Side-chain swaps in a minibinder against a TraR/DksA family regulator

The target is a TraR/DksA family transcriptional regulator from an Actinomycetota bacterium.

Target sequence: MTDTTSQPFTKDELVEIRAGLAQQAATLRHDLADTRSDIDGITQDSGSAAGDDLADSGSKIFEREQEMYVAEQISESLSQVLFAIERIDEGTYGICEDCGLQIGRERLEAYPRATLCMSCKKRRAREG

Starting 64-residue binder: PFLADMSEEERAEFEDGMYKLEELIEAKAFGAGKKAAKKLLKKLRKKFPKYRRQFEDYEDYLKQ

Folding the sequences together gives this model.
């Protein structure tokens, strides 16, 4: 079998993992808010200036698009963290979404939001 | 528990690094992600030597 599982997490361990994920979510929410504020600031600064320089306008468009990409990455990261919390609350934390086997303890210790065991992660990377 | 001996700054750096490593591993099909992932993993191992057990699966994956 592909998964030589360590023991499932205890109730106390799940409480601690959940607390860590909640703190991570709070940090990501703060980062997302900062990034959205930065995006709004780029827009507001452009609207207050009577610039007609095409190079300046292009630079501000590029800067705004970069910040929007960053915001998307933070939002995706936050969604993954919140999903992990939801799995803890549902009693399904640590079960690989693809194969249904337990995700390795060491993998979850390093990356608590993981939804795939390393084998399934490798398989998806090869196919995708 | 898993990261109990880290300051908040170290924990945030570790968690961000692991997120980026996971993203690079997913992109490895193009080759560039593997090189970047090895570089990032080396940096993380150097900064967080106490947690090398947690990096072993990633090291094994990237040796292929």
């Amino acid at each position: 079998m592909t998964d030589t599982t360590s023991q499932p997490f205890t109730k106390d361990e799940l409480v601690e993992i959940r607390a860590g994920l909640a703190q991570q979510a709070a940090t990501l929410r703060h980062d997302l808010a900062d990034t959205r504020s930065d995006i709004d600031g780029i827009t507001q600064d452009s609207g207050s200036a009577a610039g007609d320089d095409l190079a300046d306008s292009g630079s501000k468009i590029f800067e705004r698009e970069q910040e929007m990409y960053v915001a998307e990455q933070i939002s995706e990261s936050l969604s993954q963290v919140l999903f992990a919390i939801e799995r803890i609350d549902e009693g399904t934390y640590g079960i690989c979404e693809d194969c249904g086997l337990q995700i390795g303890r060491e993998r979850l210790e390093a990356y608590p939001r993981a939804t795939l065991c390393m084998s399934c992660k490798k398989r998806r990377a090869r196919e995708g | 528990p898993f990261l109990a001996d880290m300051s908040e700054e170290e924990r945030a750096e570790f968690e961000d690094g692991m997120y980026k490593l996971e993203e690079l591993i997913e992109a490895k099909a193009f080759g560039a992600g593997k090189k970047a992932a090895k570089k990032l993993l080396k940096k993380l191992r150097k900064k967080f030597p106490k947690y090398r057990r947690q990096f072993e699966d990633y090291e094994d994956y990237l040796k292929q």

All structures and effects on binding are estimates from structure prediction, and none is a measured result.

The first variant is R11K+Y19N+R53Q, in the binder's first and third helices. The original residues have no assignable contacts, because the starting design has no reliable placement on the target. There is reason to expect that these swaps weaken binding. The variant is also unplaced, so contacts offer no explanation.

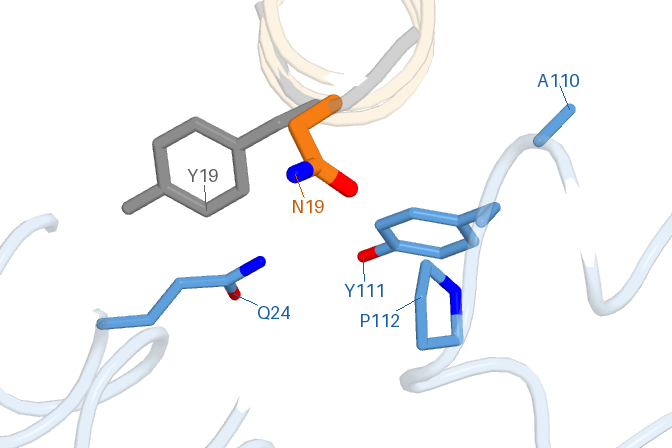
Y19N near target Q24, A110, Y111 and P112, with the old binder overlaid on the new pose, the old side chain in gray, the new in orange and target residues in blue. In every panel, a dashed line is a polar contact in that particular model; the discussion ignores those that don't recur across predictions.

E26P+A29M+Y58V alters the first helix, the following loop and the third helix, again without known contacts. The short version is likely worse binding. No dependable pose emerges. Proline and valine both suit helices poorly, which may contribute.

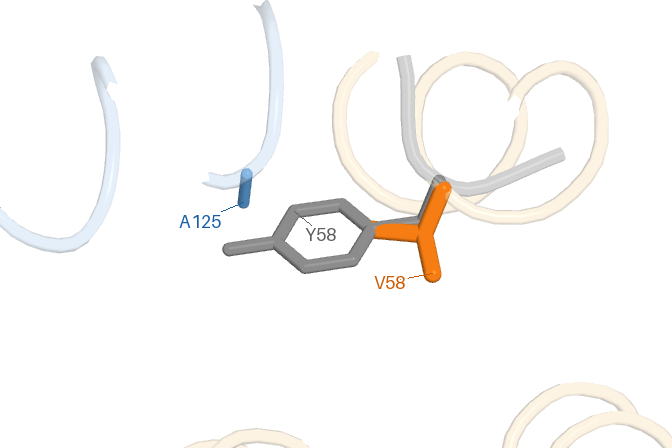
Y58V near target A125, with the old binder overlaid on the new pose.

M18R+Y58M replaces two helical residues whose partners are undefined. The pair is predicted to weaken affinity for the target. Placement stays uncertain, and the effects of adding a charge and removing a ring cannot be separated.

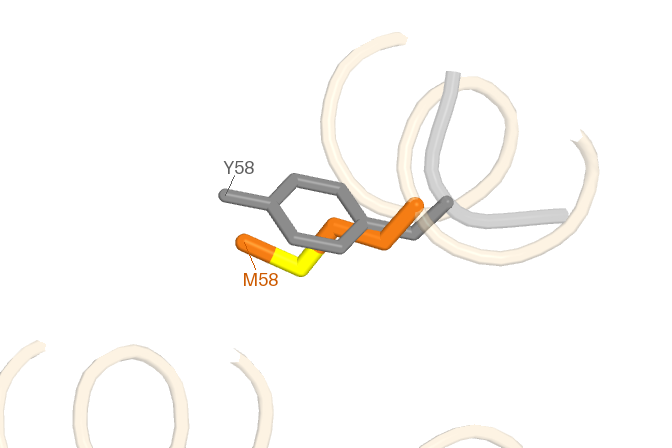
Y58M in an overlay on the new pose, with no target residue close enough to draw.

R11L+R53H+Y58Q removes two arginines and a tyrosine from the helices of the unplaced binder. This variant's affinity probably sinks below that of the parent sequence. It finds no definite site either.

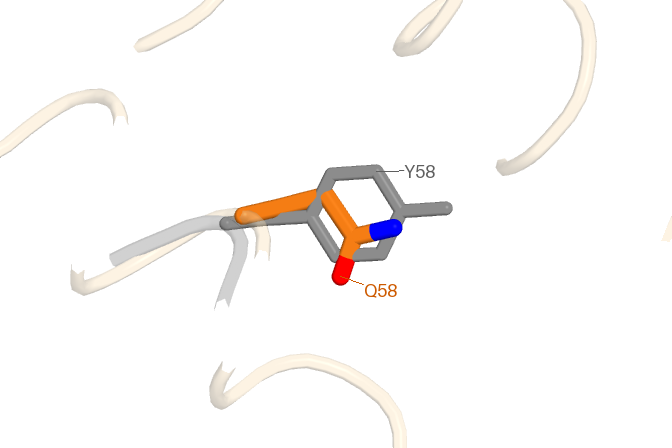
Y58Q in an overlay on the new pose, with no target residue in drawing range.

Consider R11F, a lone swap of a first-helix arginine with no established partner, which tends to worsen predicted binding. The ring does not settle the binder on the target. Lysine, leucine and phenylalanine have now all appeared here in poorer variants, though only phenylalanine is tested alone.

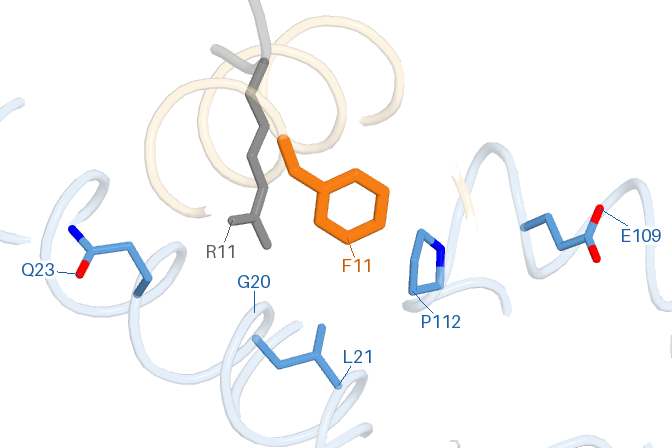
R11F near target G20, L21, Q23, E109 and P112.

F2N puts a small polar residue in the N-terminal loop, replacing a ring with no assignable contacts. In the model it looks like a worse binder than the parent sequence. The pose remains unresolved, so the loss of useful nonpolar surface is only a possible cause.

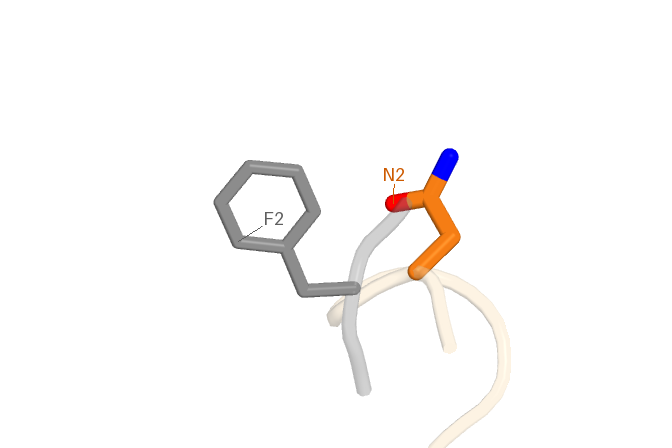
F2N in an overlay on the new pose, with no target residue near enough to show.

Y19V+Y61Q removes a tyrosine from each of the first and third helices, neither with a known partner. There is reason to expect weaker binding. Again there is no trustworthy interface to explain it.

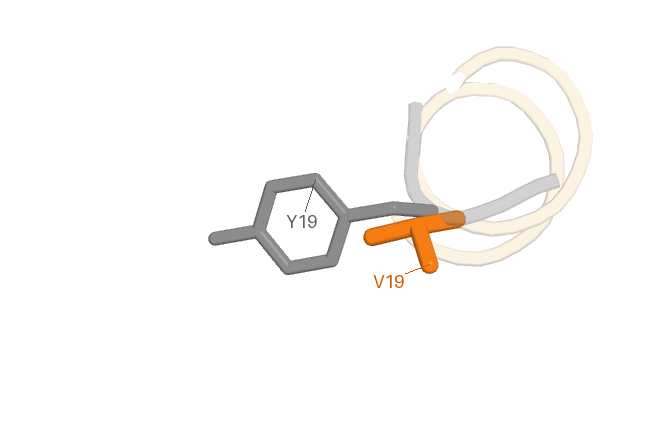
Y19V in an overlay on the new pose, with no target residue within drawing distance.

L3F+E26D+Y61F changes the N-terminal loop and the first and third helices, at positions without defined contacts. The short version is likely better binding, and this becomes the parent sequence. The binder now takes a credible pose: F3 rests on target E109, D26 forms a salt bridge with target K121, and F61 lies against target M118, K121 and K122. Without its hydroxyl, the ring at 61 may better suit the methionine and the hydrocarbon stems of the lysines, but no swap can be credited individually.

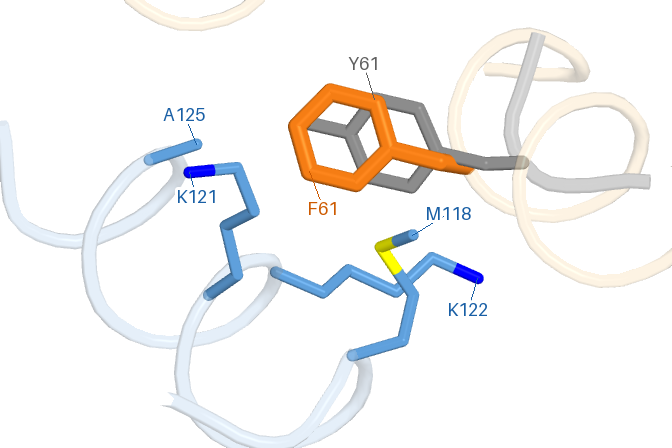
Y61F beside target M118, K121, K122 and A125.

F61L replaces the ring that lies on target M118, K121 and K122. This swap improves computed affinity and is carried forward. L61 keeps those partners and adds target A125, suggesting that a compact aliphatic group fits this helical face better. Other changes may also count: binder E15 gains a hydrogen bond to target Q24 and binder Y19 meets target S77, while binder Q54 loses its hydrogen bond to target E109.

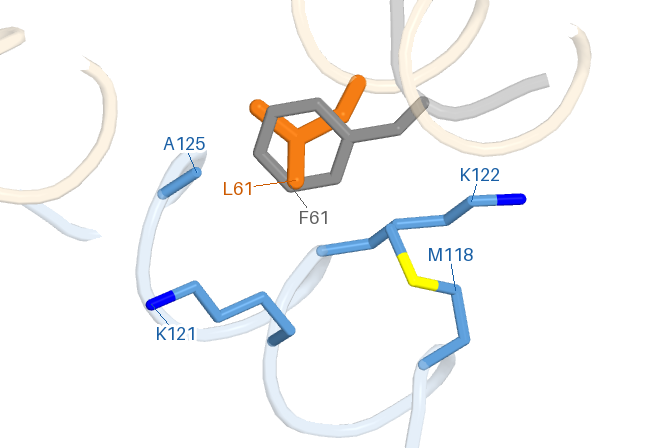
F61L against target M118, K121, K122 and A125.

Q54F+D57E alters the third helix, where Q54 touches target E106 and A110 and D57 touches target M118. Affinity probably rises above that of the parent sequence, and both swaps are kept. F54 covers the same partners with a nonpolar ring, while E57 adds packing and a salt bridge with target K122. The pose also shifts, bringing binder F2 and F3 onto target E106 and giving F2 a backbone hydrogen bond with target E109. Better burial, charge pairing and the new seating could each contribute.

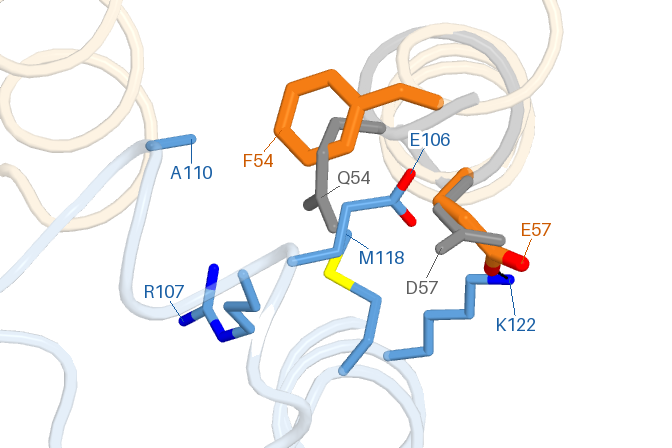
Q54F+D57E with target E106, R107, A110, M118 and K122.

Consider M6L+F14L+M18V, in which loop residue M6 has no steady partner and first-helix residues F14 and M18 both touch target A110. The combination tends to improve predicted binding and becomes the parent sequence. L6 stays clear of the target, L14 retains A110, and V18 touches both A110 and target Y111. Binder F3 gains a backbone hydrogen bond with target E109, although binder L61 leaves target M118. Smaller nonpolar side chains may let the helix nestle around the alanine, but their separate effects are unknown.

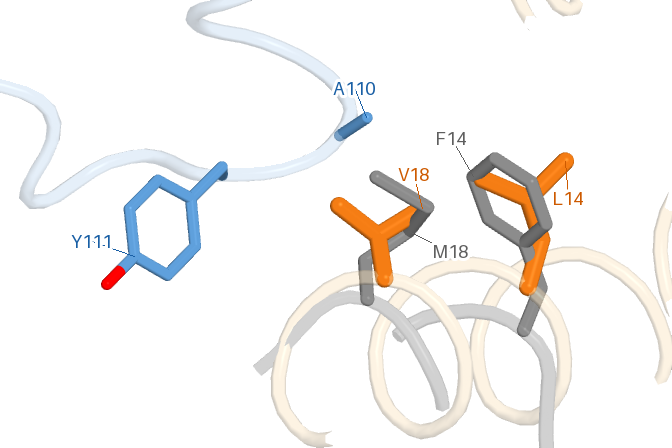
M18V+F14L beside target A110 and Y111.

F54P+Y58E+Q64T changes the third helix and the C-terminus. F54 covers target E106 and A110, Y58 hydrogen-bonds to target R107 and leans on M118, and Q64 hydrogen-bonds to target R126 and the backbone of K122. The modelled variant looks like a far worse binder than the parent sequence. It no longer has a reliable pose. Two interface rings vanish together and proline may distort the helix, though the blame cannot be apportioned.

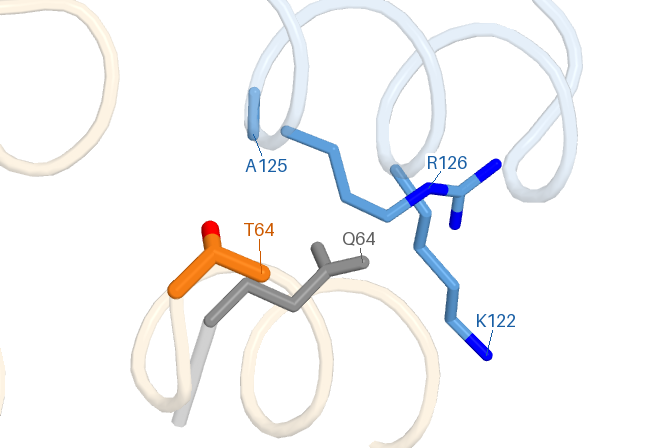
Q64T near target K122, A125 and R126, with the variant overlaid on the earlier pose.

In F3L+E15M, the outgoing F3 touches target E106, E109 and A110, and E15 touches target A110. There is reason to expect binding that is neither stronger nor weaker, so the parent sequence stays. L3 loses the packing but keeps the backbone hydrogen bond with target E109, and M15 reaches target P112 as well as A110. Binder F2 gains packing on E109, while binder L14 and V18 leave A110. The gains and losses may cancel.

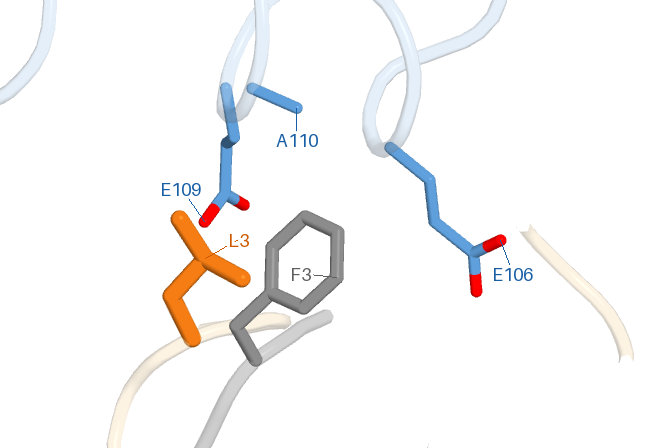
F3L beside target E106, E109 and A110.

A27Y+K28N replaces two residues in the loop after the first helix, neither in steady contact with the target. The short version is likely no change, and neither swap is kept. Y27 touches and hydrogen-bonds to target E76, while N28 has no regular partner. A polar contact at the rim may barely repay the cost of displacing water.

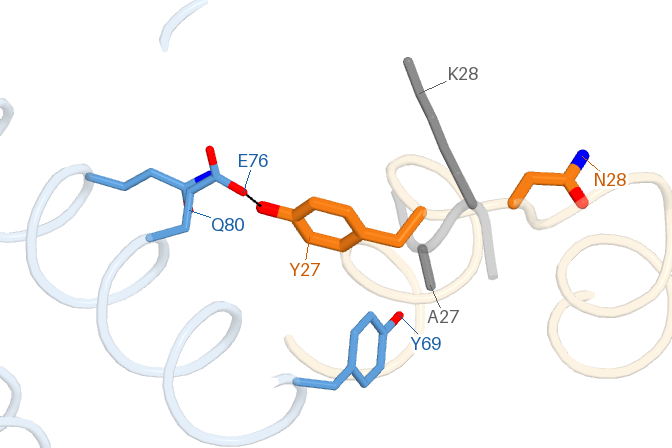
A27Y+K28N near target Y69, E76 and Q80.

D26G+F30V+E57D alters the acids that pair with target K121 and K122, respectively, and a loop phenylalanine with no steady contact. It leaves predicted affinity about as it is and is not carried forward. G26 gives up its salt bridge and V30 has no partner, but D57 preserves both packing and charge pairing. Binder Q64 trades its hydrogen bonds for contact with target A125. Those bonds and the D26 bridge therefore seem dispensable, and either acid appears to serve at 57.

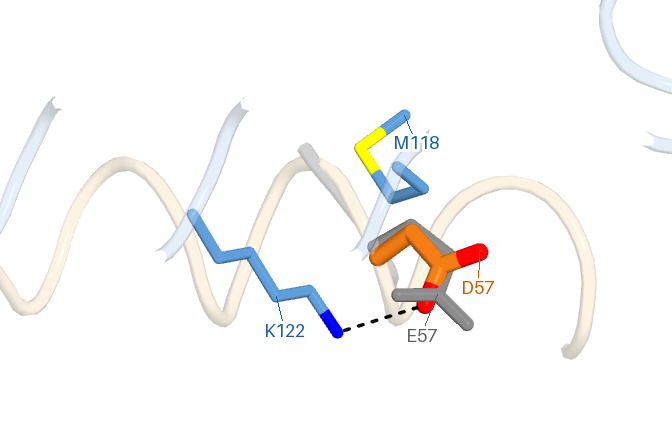
E57D beside target M118 and K122.

E22D shortens a first-helix acid that forms salt bridges with target R107 and K121 and lies against target Y111 and K121. Affinity probably sinks far below that of the parent sequence. D22 keeps the R107 bridge and still touches K121, but loses the K121 bridge and the Y111 contact. The pose shifts, and binder F2 and F3 lose their backbone hydrogen bonds with target E109. Since the charge is unchanged, glutamate's extra methylene probably supplies the reach to hold both basic residues at once.

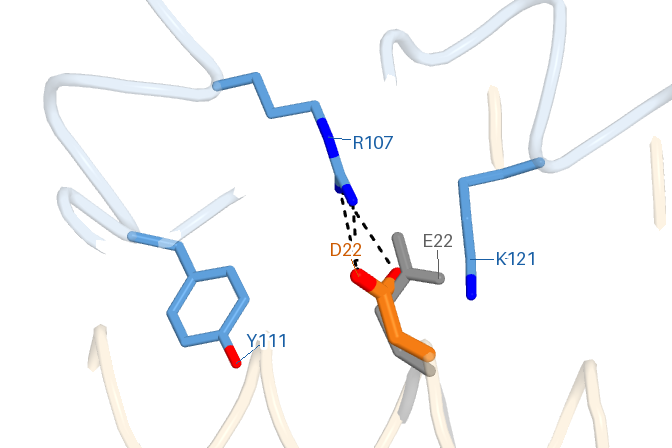
E22D with target R107, Y111 and K121, with the old binder overlaid on the new pose.

Consider P1E+F3Y+Y19R, where P1 grazes target R105 and E109, F3 sits on target E106, E109 and A110, and Y19 rests against target R113. This set tends to worsen predicted binding greatly. E1 only brushes target E13 and R105, Y3 moves to target E16, and binder F2 leaves E106 and E109 for target F9, E13 and I17. R19 puts a positive charge close to target R113. Repulsion and the displaced N-terminal loop are both plausible causes, and neither is isolated.

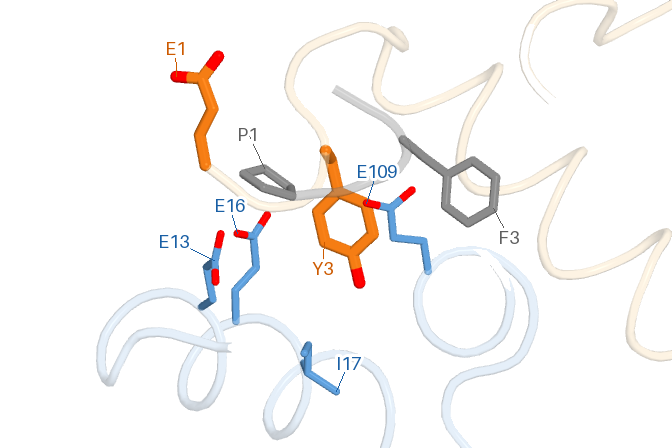
F3Y+P1E near target E13, E16, I17 and E109, with the old binder overlaid on the new pose.

The best design overall carries L3F+M6L+F14L+M18V+E26D+Q54F+D57E+Y61L. It is predicted to bind far better than the starting design, through a confidently modelled interface.

Final sequence: PFFADLSEEERAELEDGVYKLEELIDAKAFGAGKKAAKKLLKKLRKKFPKYRRFFEEYEDLLKQ

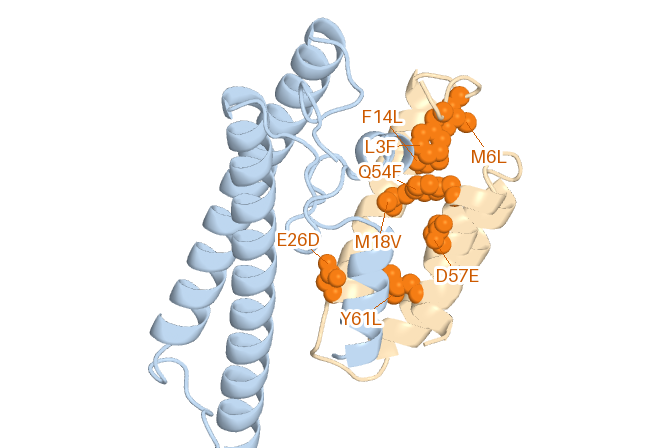
The final complex, with the target in pale blue, the binder in pale orange and side chains that differ from the start as orange spheres.

The predictions favor a binder that covers target A110 and its neighbors with nonpolar side chains: compact ones at binder 14 and 18, and rings at 2, 3 and 54, with the N-terminal backbone hydrogen-bonded to target E109. For the target's basic residues, they favor glutamate at binder 22, spanning R107 and K121, and an acid of either length at 57, joining binder D60 at K122. Leucine is preferred to phenylalanine at binder 61, along the target's lysine stems, and binder Y58 and Y19 are retained against target R107 and R113, respectively. Binder positions 26 to 28 appear more tolerant. The clearest thing to avoid is shortening E22. On evidence from combined swaps, the predictions also disfavor proline at 54, loss of the ring at 58, a positive charge facing target R113, and polar changes that may draw the N-terminal loop away from target E109.